A site that mixes greasy and charged groups asks a binder to bury the former while finding partners for the latter. The target here, a putative restriction endonuclease domain-containing protein, posed that problem along a helix where leucine, methionine and valine lay among aspartates and arginines. All structures and binding effects described are computed estimates, which only experiment could confirm.

Target sequence: MPDDGYRYELFEGHLVKMTPAGYTHDLYDMRVGSRLAVHVGQHGLGQVTTAETGSRSATDPDTERTPDAAFVSQARIDAAGEEQGYWTAAPDLAVEVASPNDTYTAVASKAMDWLDSGSRAVMVVDPRRESVTVSGSRSDIVILTGDEVLEIQDAVPGWTLPLRELFG

Starting 66-residue minibinder: DRDFELKTFYSIVDFVDFVMESRGDKDKLKKAYDRARESYKKADGDNEFLKRFFERLARIIERLLQ

A model of the two together, with the target as the first chain:
Amino acid sequence: MPDDGYRYELFEGHLVKMTPAGYTHDLYDMRVGSRLAVHVGQHGLGQVTTAETGSRSATDPDTERTPDAAFVSQARIDAAGEEQGYWTAAPDLAVEVASPNDTYTAVASKAMDWLDSGSRAVMVVDPRRESVTVSGSRSDIVILTGDEVLEIQDAVPGWTLPLRELFG
Amino acid sequence: DRDFELKTFYSIVDFVDFVMESRGDKDKLKKAYDRARESYKKADGDNEFLKRFFERLARIIERLLQ
């Protein structure tokens, strides 16, 4: 076992480096991703990825810049064809889950990068503040908390996410 | 097959919620771990999202059990 201050575990025959902060982030990502995937699948809207399913994109093997979760519309999938990854362009919705050590500026910068890259909307989930920030443009930013219900009709038609279901 | 797919859509939301709500309860987490591994094995290779989802969920639960 390497002595680098991390625990290592076997999973399905492979050593996996364990980080304590990772599973809180992972659980919130999966909570958003599962709800998004159910809605998108039920309505045939496109495809959803999460950090595990994103696999760093086969078309960009050297990039580490994938969102924690994403939605790509069926129209974009159809236009790209199977031979090119439809995720080579910015997704229609990018989802980022803030880590405990992220600064406000770093999170805002990530959101703006996705919008600059062509995403229709970006949502940032902040588990520490129990808030979700939705950005459709640099001047169209909404912060949701408490009992509010997230809706992003332009990016994901018909999808709602009550914040109590995410943080409750 | 069709019944499995419908249950899978609803069960992944309930699965994650159950895991999050079960933090600190080893008996519940162990049951969730076993079910996640079963779901991983049943996931069709054509449904790569679900297979990776259950793999990730099982790994998270295993970490929570320690």
């Amino acid at each position: 076992m390497p002595d680098d201050g991390y625990r290592y575990e076997l999973f399905e025959g492979h050593l996996v480096k364990m980080t304590p902060a990772g599973y809180t982030h992972d659980l919130y990502d999966m909570r958003v991703g599962s709800r998004l995937a159910v809605h998108v699948g039920q309505h045939g809207l496109g495809q959803v990825t999460t950090a595990e399913t994103g696999s760093r994109s086969a078309t960009d093997p050297d990039t580490e810049r994938t969102p924690d979760a994403a939605f790509v519309s069926q129209a974009r999938i159809d236009a790209a064809g199977e031979e090119q990854g439809y995720w080579t362009a910015a997704p229609d919705l990018a989802v980022e889950v803030a880590s405990p050590n992220d600064t406000y500026t770093a999170v805002a910068s990530k959101a703006m990068d996705w919008l600059d890259s062509g995403s229709r909307a970006v949502m940032v989930v902040d588990p520490r503040r129990e808030s979700v920030t939705v950005s459709g443009s640099r001047s169209d930013i909404v912060i949701l908390t408490g009992d509010e219900v997230l809706e992003i009709q332009d990016a994901v038609p018909g999808w709602t996410l009550p914040l109590r279901e995410l943080f409750g | 097959d069709r019944d499995f797919e419908l249950k899978t859509f609803y069960s992944i939301v309930d699965f994650v919620d159950f895991v999050m709500e079960s933090r600190g309860d080893k008996d519940k987490l162990k049951k969730a771990y076993d079910r996640a591994r079963e779901s991983y094995k049943k996931a069709d290779g054509d449904n790569e999202f679900l297979k990776r989802f259950f793999e990730r969920l099982a790994r998270i639960i295993e970490r929570l059990l320690q």

The binder engaged this site mainly through helices 1 and 3. Helix 1 followed the target from L27 to G41, while helix 3 met target D26, D29, M30 and nearby strands. A script chose the binder mutations, and each design was built on and compared with the reference, the best design up to that point.

## Design 1: L6I+Y10E+I60V

In helix 1, L6 had no regular partner and Y10 grazed target V38 and Q42. In helix 3, I60 lay against target D26 and L27.

L6I+Y10E+I60V pushed predicted binding upward and became the reference. V60 kept both neighbours and added target M30, while I6 and E10 made no lasting contact. The shorter valine may have fitted better, but its contribution was not isolated.

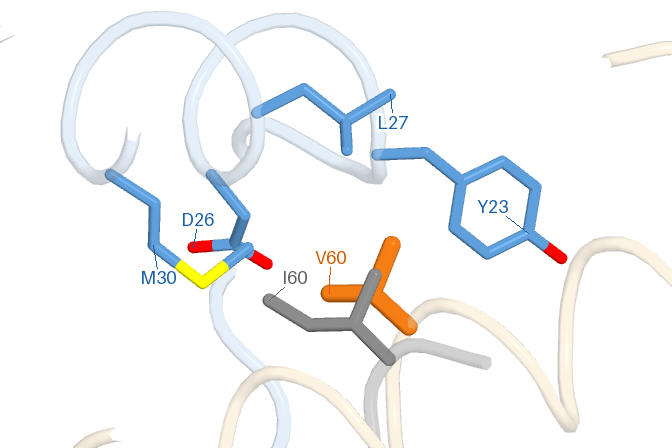
I60V beside target Y23, D26, L27 and M30, with the old side chain gray, the new one orange and target residues blue. Here and below, any dashes link polar atoms that lie close in one sampled model; some don't hold up in repeat predictions, and the text doesn't count them.

## Design 2: R52K+L64I

Both mutations fell in helix 3, where R52 brushed target T50, E52 and T53, and L64 rested on target Y23.

The R52K+L64I variant was predicted to bind better and was carried forward. I64 stayed on Y23, K52 had no regular partner, and binder R63 lost interactions with target E9 and Y23. These contacts did not explain the gain.

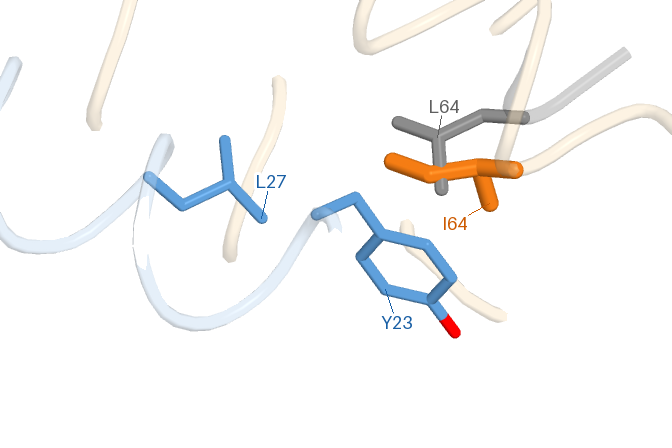
L64I beside target Y23 and L27.

## Design 3: F9L+M20L+R56K

In helix 1, F9 had no persistent contact and M20 lay across target L27, Y28 and R31. In helix 3, R56 touched target M30 and formed salt bridges with D26 and D29.

Once F9L+M20L+R56K was introduced, the modelled interaction weakened sharply. L9 reached target A37 and V38, but L20 lost Y28 and K56 bridged only to D29. Lysine probably spanned the paired carboxylates less well than arginine's broad guanidinium group, though either leucine could also have been costly.

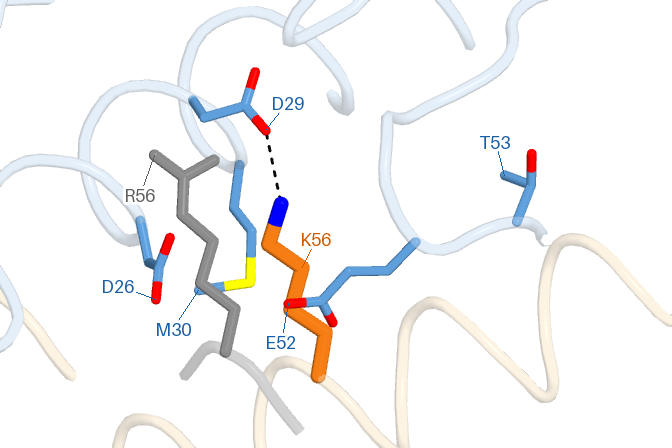
R56K among target D26, D29, M30, E52 and T53.

## Design 4: F9L+D25T

F9L was next paired with a mutation in the loop after helix 1. Neither F9 nor D25 consistently touched the target in the reference, still design 2.

The F9L+D25T complex was computed to be less tight than the reference. L9 again met target A37 and V38, and T25 stayed free. Since added contact brought no benefit, the phenylalanine ring may have helped support the binder's own fold.

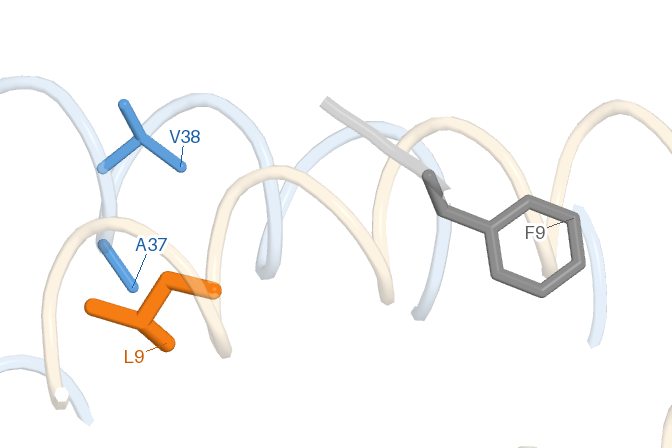
F9L near target A37 and V38, with the old binder laid onto the new pose.

## Design 5: M20L+D25T

The same loop mutation accompanied replacement of M20, whose flexible chain covered target L27, Y28 and R31.

In the M20L+D25T variant, the predicted interaction was greatly weakened. L20 kept those neighbours and T25 found none, but the binder moved on the target. Branched leucine may have been unable to lie as methionine did, although D25T could have contributed.

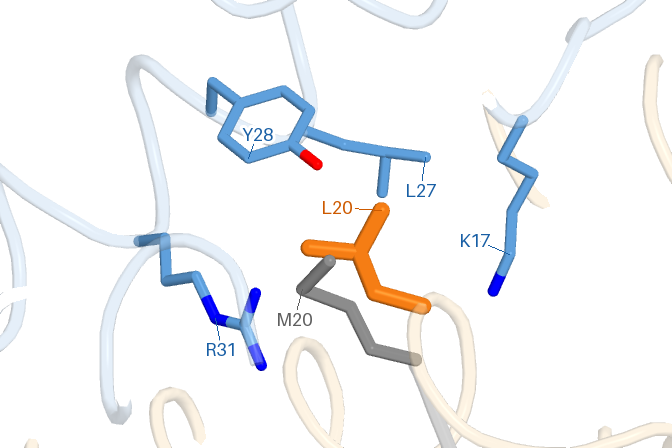
M20L among target K17, L27, Y28 and R31.

## Design 6: S22G+D25T

Both mutations lay in the binder's loop, where neither S22 nor D25 had a regular target partner.

S22G+D25T drove computed binding steeply downward. G22 skimmed target Y6 and the binder resettled, gaining helix 1 contacts with target G41 and Q42 but losing those of V60 with target D26 and I64 with target Y23. Glycine's backbone freedom may have loosened a turn that positioned the helices.

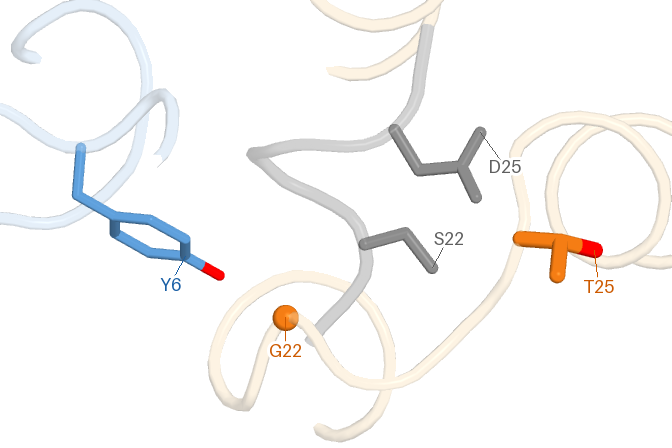
S22G+D25T with target Y6.

## Design 7: M20Q+L57W

This design altered both contact helices, at M20, which lay over target L27, Y28 and R31, and at L57, which touched target M30.

The M20Q+L57W variant was predicted to bind far worse. It could not be placed reliably on the target, so its contacts were unknown. A polar amide on a largely hydrophobic patch and an indole crowding a leucine's space were both plausible causes.

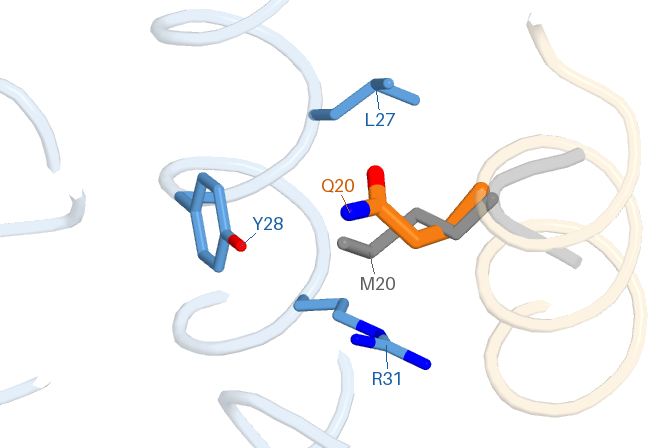
M20Q with target L27, Y28 and R31.

## Design 8: E21H+A58V+R63F

E21, at the end of helix 1, grazed target R31. In helix 3, A58 touched target F11, while R63 lay on target G22, hydrogen-bonded to the A21 backbone and paired with D26.

With E21H+A58V+R63F in place, the modelled interaction persisted at about the same strength, and the reference stood. H21 bonded to the backbone of target G168, V58 left F11, and F63 spread over target R7, M18, T19, P20 and Y23. The new contacts may have roughly offset those surrendered.

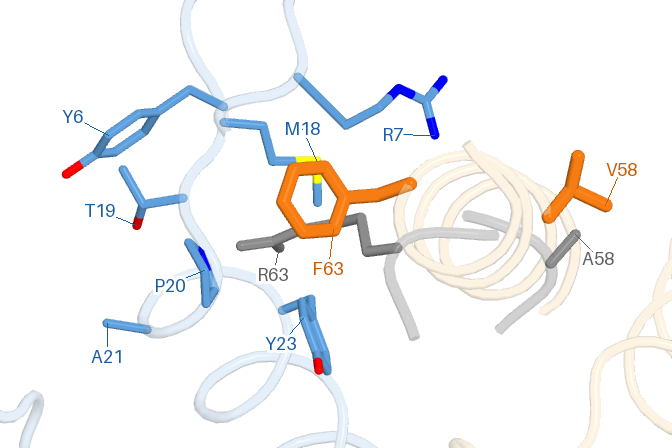
R63F+A58V with target R7, M18, T19, P20 and Y23.

## Design 9: L57I+V60P

These positions lay a turn apart in helix 3, L57 against target M30 and V60 against target D26 and L27.

The L57I+V60P complex was predicted to be much less tight than the reference. The binder moved, bringing I57 onto D26, L27 and M30 and P60 onto target Y23. Proline lacks the amide hydrogen that a helix needs and probably distorted this one, perhaps compounded by the β-branched isoleucine.

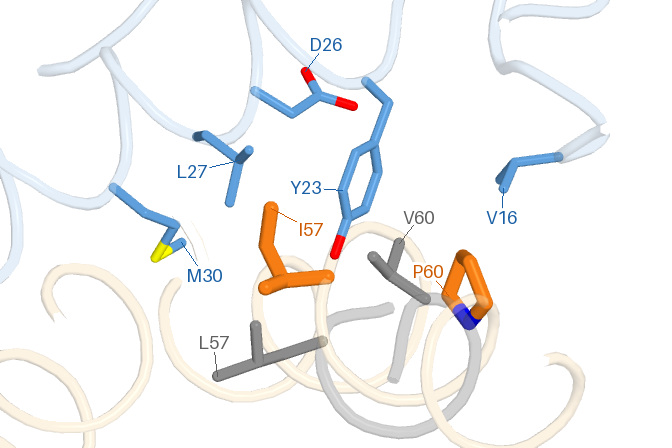
L57I+V60P near target Y23, D26, L27 and M30, with the old binder laid onto the new pose.

## Design 10: R59K+R63S

Late in helix 3, R59 touched target V16, and R63 engaged target A21, G22 and D26.

In the R59K+R63S variant, predicted binding was roughly preserved, and the mutations were not kept. K59 met target F11, while S63 only brushed target R7 and Y23. Together with design 8, this suggested that the salt bridge from R63 was dispensable.

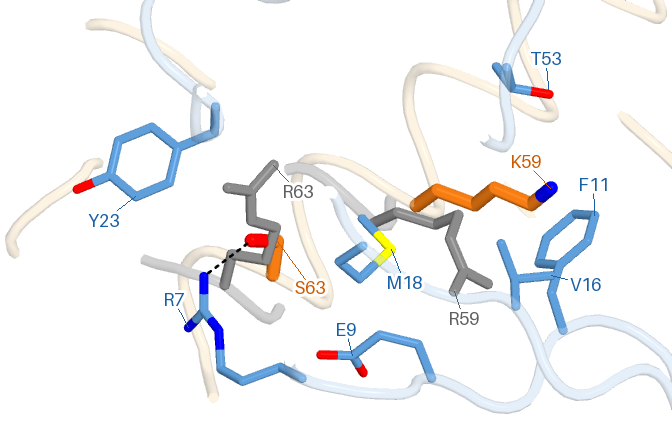
R59K+R63S near target R7, F11, V16 and Y23.

## Design 11: V13I+D25T

V13, midway along helix 1, sat against target S34 and R35, while D25 in the loop had no partner.

V13I+D25T moved predicted binding upward and replaced design 2 as the reference. I13 kept the same neighbours and T25 grazed target F11. The binder settled differently, giving up some contact with target S34 and A37 but bringing I6 onto target V38, G41 and Q42. Isoleucine's extra carbon may have encouraged this seating, although neither mutation was tested alone. D25T, present in three earlier losses, was evidently compatible with a gain.

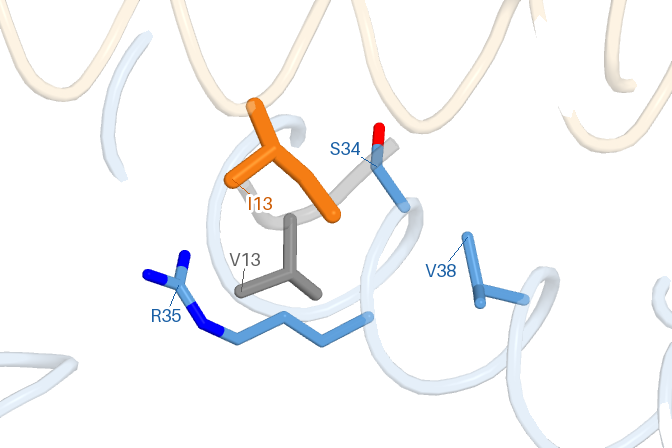
V13I beside target S34, R35 and V38, with the old binder laid onto the new pose.

## Design 12: R2H+E10M

Early in helix 1, R2 just reached target G41, and E10 now leaned on target V38.

The R2H+E10M variant was expected to bind far worse. H2 and M10 retained those contacts, but the binder moved, parting I6, F9 and I12 from target V38, S34 and M30, respectively. Any benefit of a greasier neighbour for V38 was apparently outweighed by the disturbance along the helix.

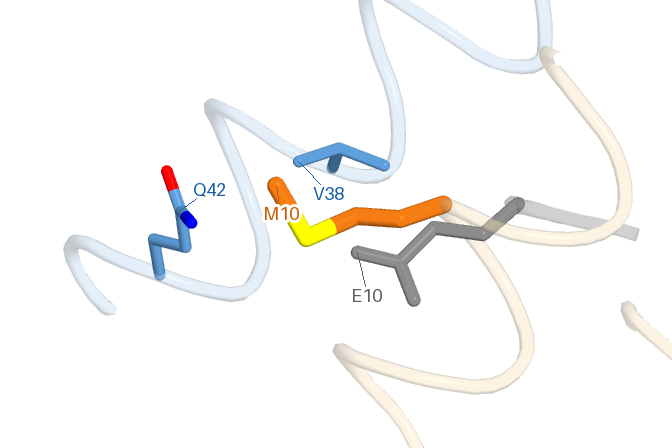
E10M beside target V38 and Q42.

## Design 13: F4K+L57F

F4 in helix 1 made no regular contact with the target, whereas L57 rested on target M30.

Once F4K+L57F was introduced, the computed interaction weakened greatly. K4 stayed out of the interface, F57 exchanged M30 for target Y23, D26 and L27, and binder R56 also lost M30. The ring may have fitted poorly in leucine's place, though K4 might have affected the binder's fold.

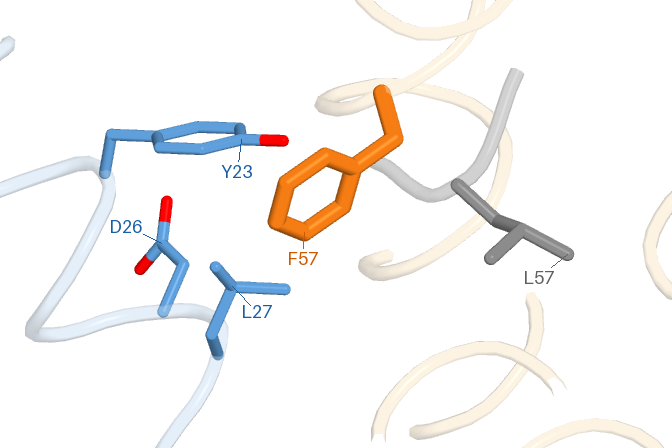
L57F near target Y23, D26 and L27, with the old binder laid onto the new pose.

## Design 14: R2K+I6A

R2 made only glancing contact with target G41, while I6 covered target V38, G41 and Q42.

The modelled R2K+I6A complex held together far less tightly than the reference. Neither K2 nor A6 kept a partner, and the repositioned helix 1 lost contacts at F9, E10 and I12. Alanine was probably too short to support this end of the interface.

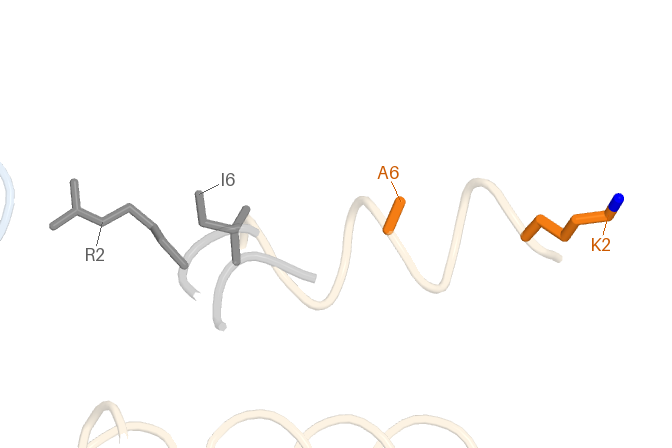
R2K+I6A, with the old binder laid onto the new pose and no target residue near enough to draw.

## Design 15: F9S+M20Y

In this reference, F9 lay on target S34 and A37, and M20 still crossed target L27, Y28 and R31.

In the F9S+M20Y variant, the predicted interaction was weakened. Y20 kept methionine's neighbours and added a hydrogen bond to Y28, but S9 lost touch with the target, and the binder's movement lifted I6 off its patch. Removing the ring at position 9 may have cost more than tyrosine could return.

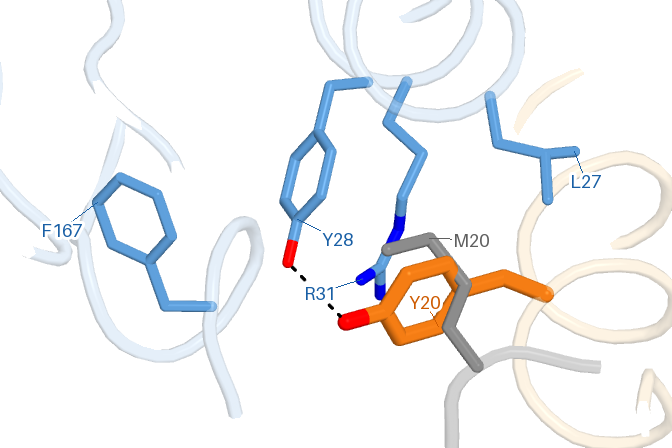
M20Y among target L27, Y28, R31 and F167.

## Design 16: V19I+L57R

V19 in helix 1 lightly touched target M18, T19 and L27, while L57 made its hydrophobic contact with target M30.

V19I+L57R sent predicted binding sharply downward. I19 settled on L27, and R57 left M30 to form salt bridges with target D26 and D29 as the binder moved. Binder R56 already served those acids in the reference, so another arginine probably offered little in exchange for the lost leucine.

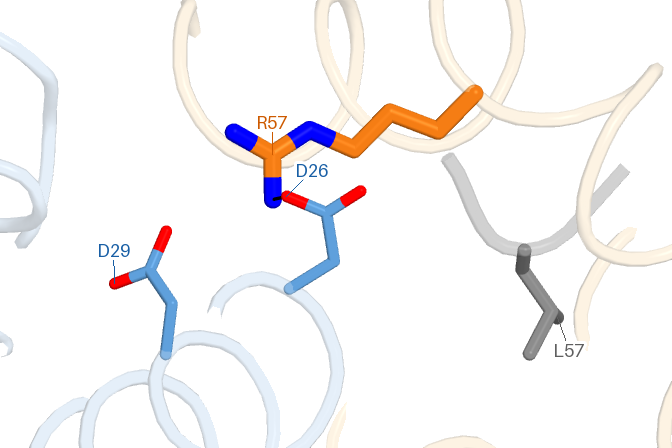
L57R beside target D26 and D29, with the old binder laid onto the new pose.

## Design 17: I6S+F49Y

I6 covered target V38, G41 and Q42, and F49, early in helix 3, nestled among target G33, V48, T49, T50 and A69.

The I6S+F49Y variant was computed to bind much worse, and its placement was too uncertain to assign contacts. Serine removed hydrophobic bulk, and tyrosine's hydroxyl may have lacked room or a partner. Either could have caused the loss.

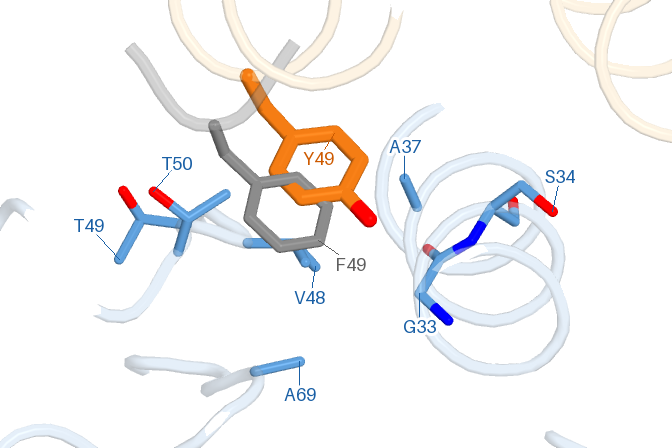
F49Y with target G33, V48, T49, T50 and A69.

## Design 18: I13M+K52N+L57N

I13 touched target S34 and R35, and L57 touched target M30. K52 now lay along target T50 and hydrogen-bonded to the backbone of target D68.

With I13M+K52N+L57N introduced, the predicted interaction weakened severely, leaving no trustworthy arrangement to inspect. Asparagine is short, polar and poor at forming helices, so two in helix 3 were a plausible cause. The effect of M13 could not be separated.

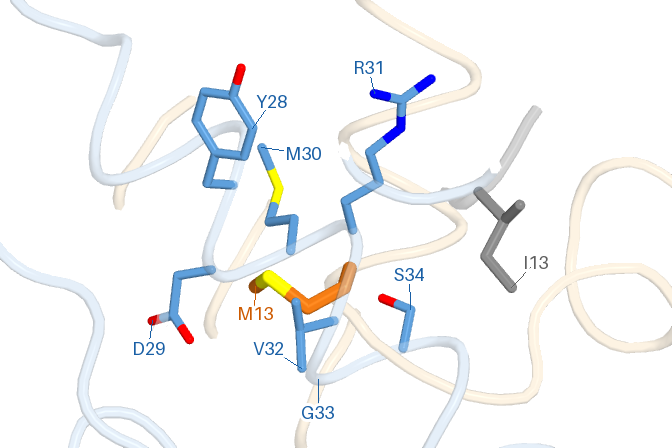
I13M near target residues Y28 through S34, with the variant laid onto the earlier design's pose.

## Design 19: F9L+F53L

Both rings lay against the target helix, F9 on its S34 and A37, and F53, from helix 3, on its D29, M30 and G33.

The F9L+F53L complex was predicted to be less tight than the reference. L9 added target V38, while L53 touched M30 and S34, and binder I6 and E10 both lost V38. Flat rings may have suited these small target residues better than branched leucines did.

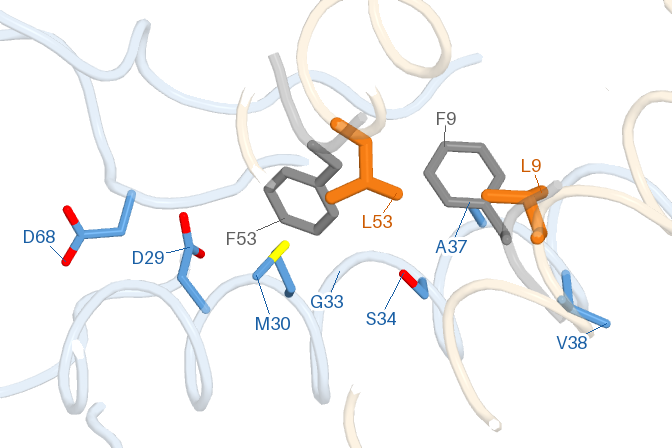
F9L+F53L with target D29, M30, G33, S34, A37 and V38.

## What the predictions favored

Design 11 was the best overall, predicted to bind far better than the start through a confidently modelled interface. It carried L6I+Y10E+V13I+D25T+R52K+I60V+L64I.

Final sequence: DRDFEIKTFESIIDFVDFVMESRGTKDKLKKAYDRARESYKKADGDNEFLKKFFERLARVIERILQ

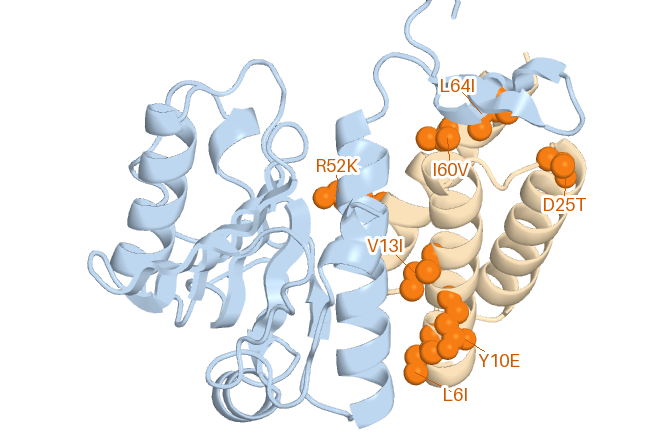
The whole final complex, with the target pale blue, the binder pale orange and side chains that differ from the start as orange spheres.

The predictions favored a closely fitted hydrophobic face bordered by complementary charges. On helix 1, that meant isoleucine at 6 against target V38, G41 and Q42, phenylalanine at 9 over S34 and A37, isoleucine at 13 beside S34 and R35, and flexible methionine at 20 across L27, Y28 and R31. On helix 3, it meant phenylalanines at 49 and 53 around target G33 and leucine at 57 on target M30. Binder D17 paired with target R31 and R35, and binder R56 with target D26 and D29. Binder positions 21, 58, 59 and 63 tolerated the changes tried.

Because mutations always came in groups, these individual preferences remained inferences. Still, every design that replaced F9, M20 or L57, or shortened I6, lost predicted affinity, as did those with proline in helix 3 or glycine at loop position 22. The predictions argued against trading a well-fitted hydrophobic side chain for an extra hydrogen bond or salt bridge, and favored small, mostly conservative mutations around an intact hydrophobic face.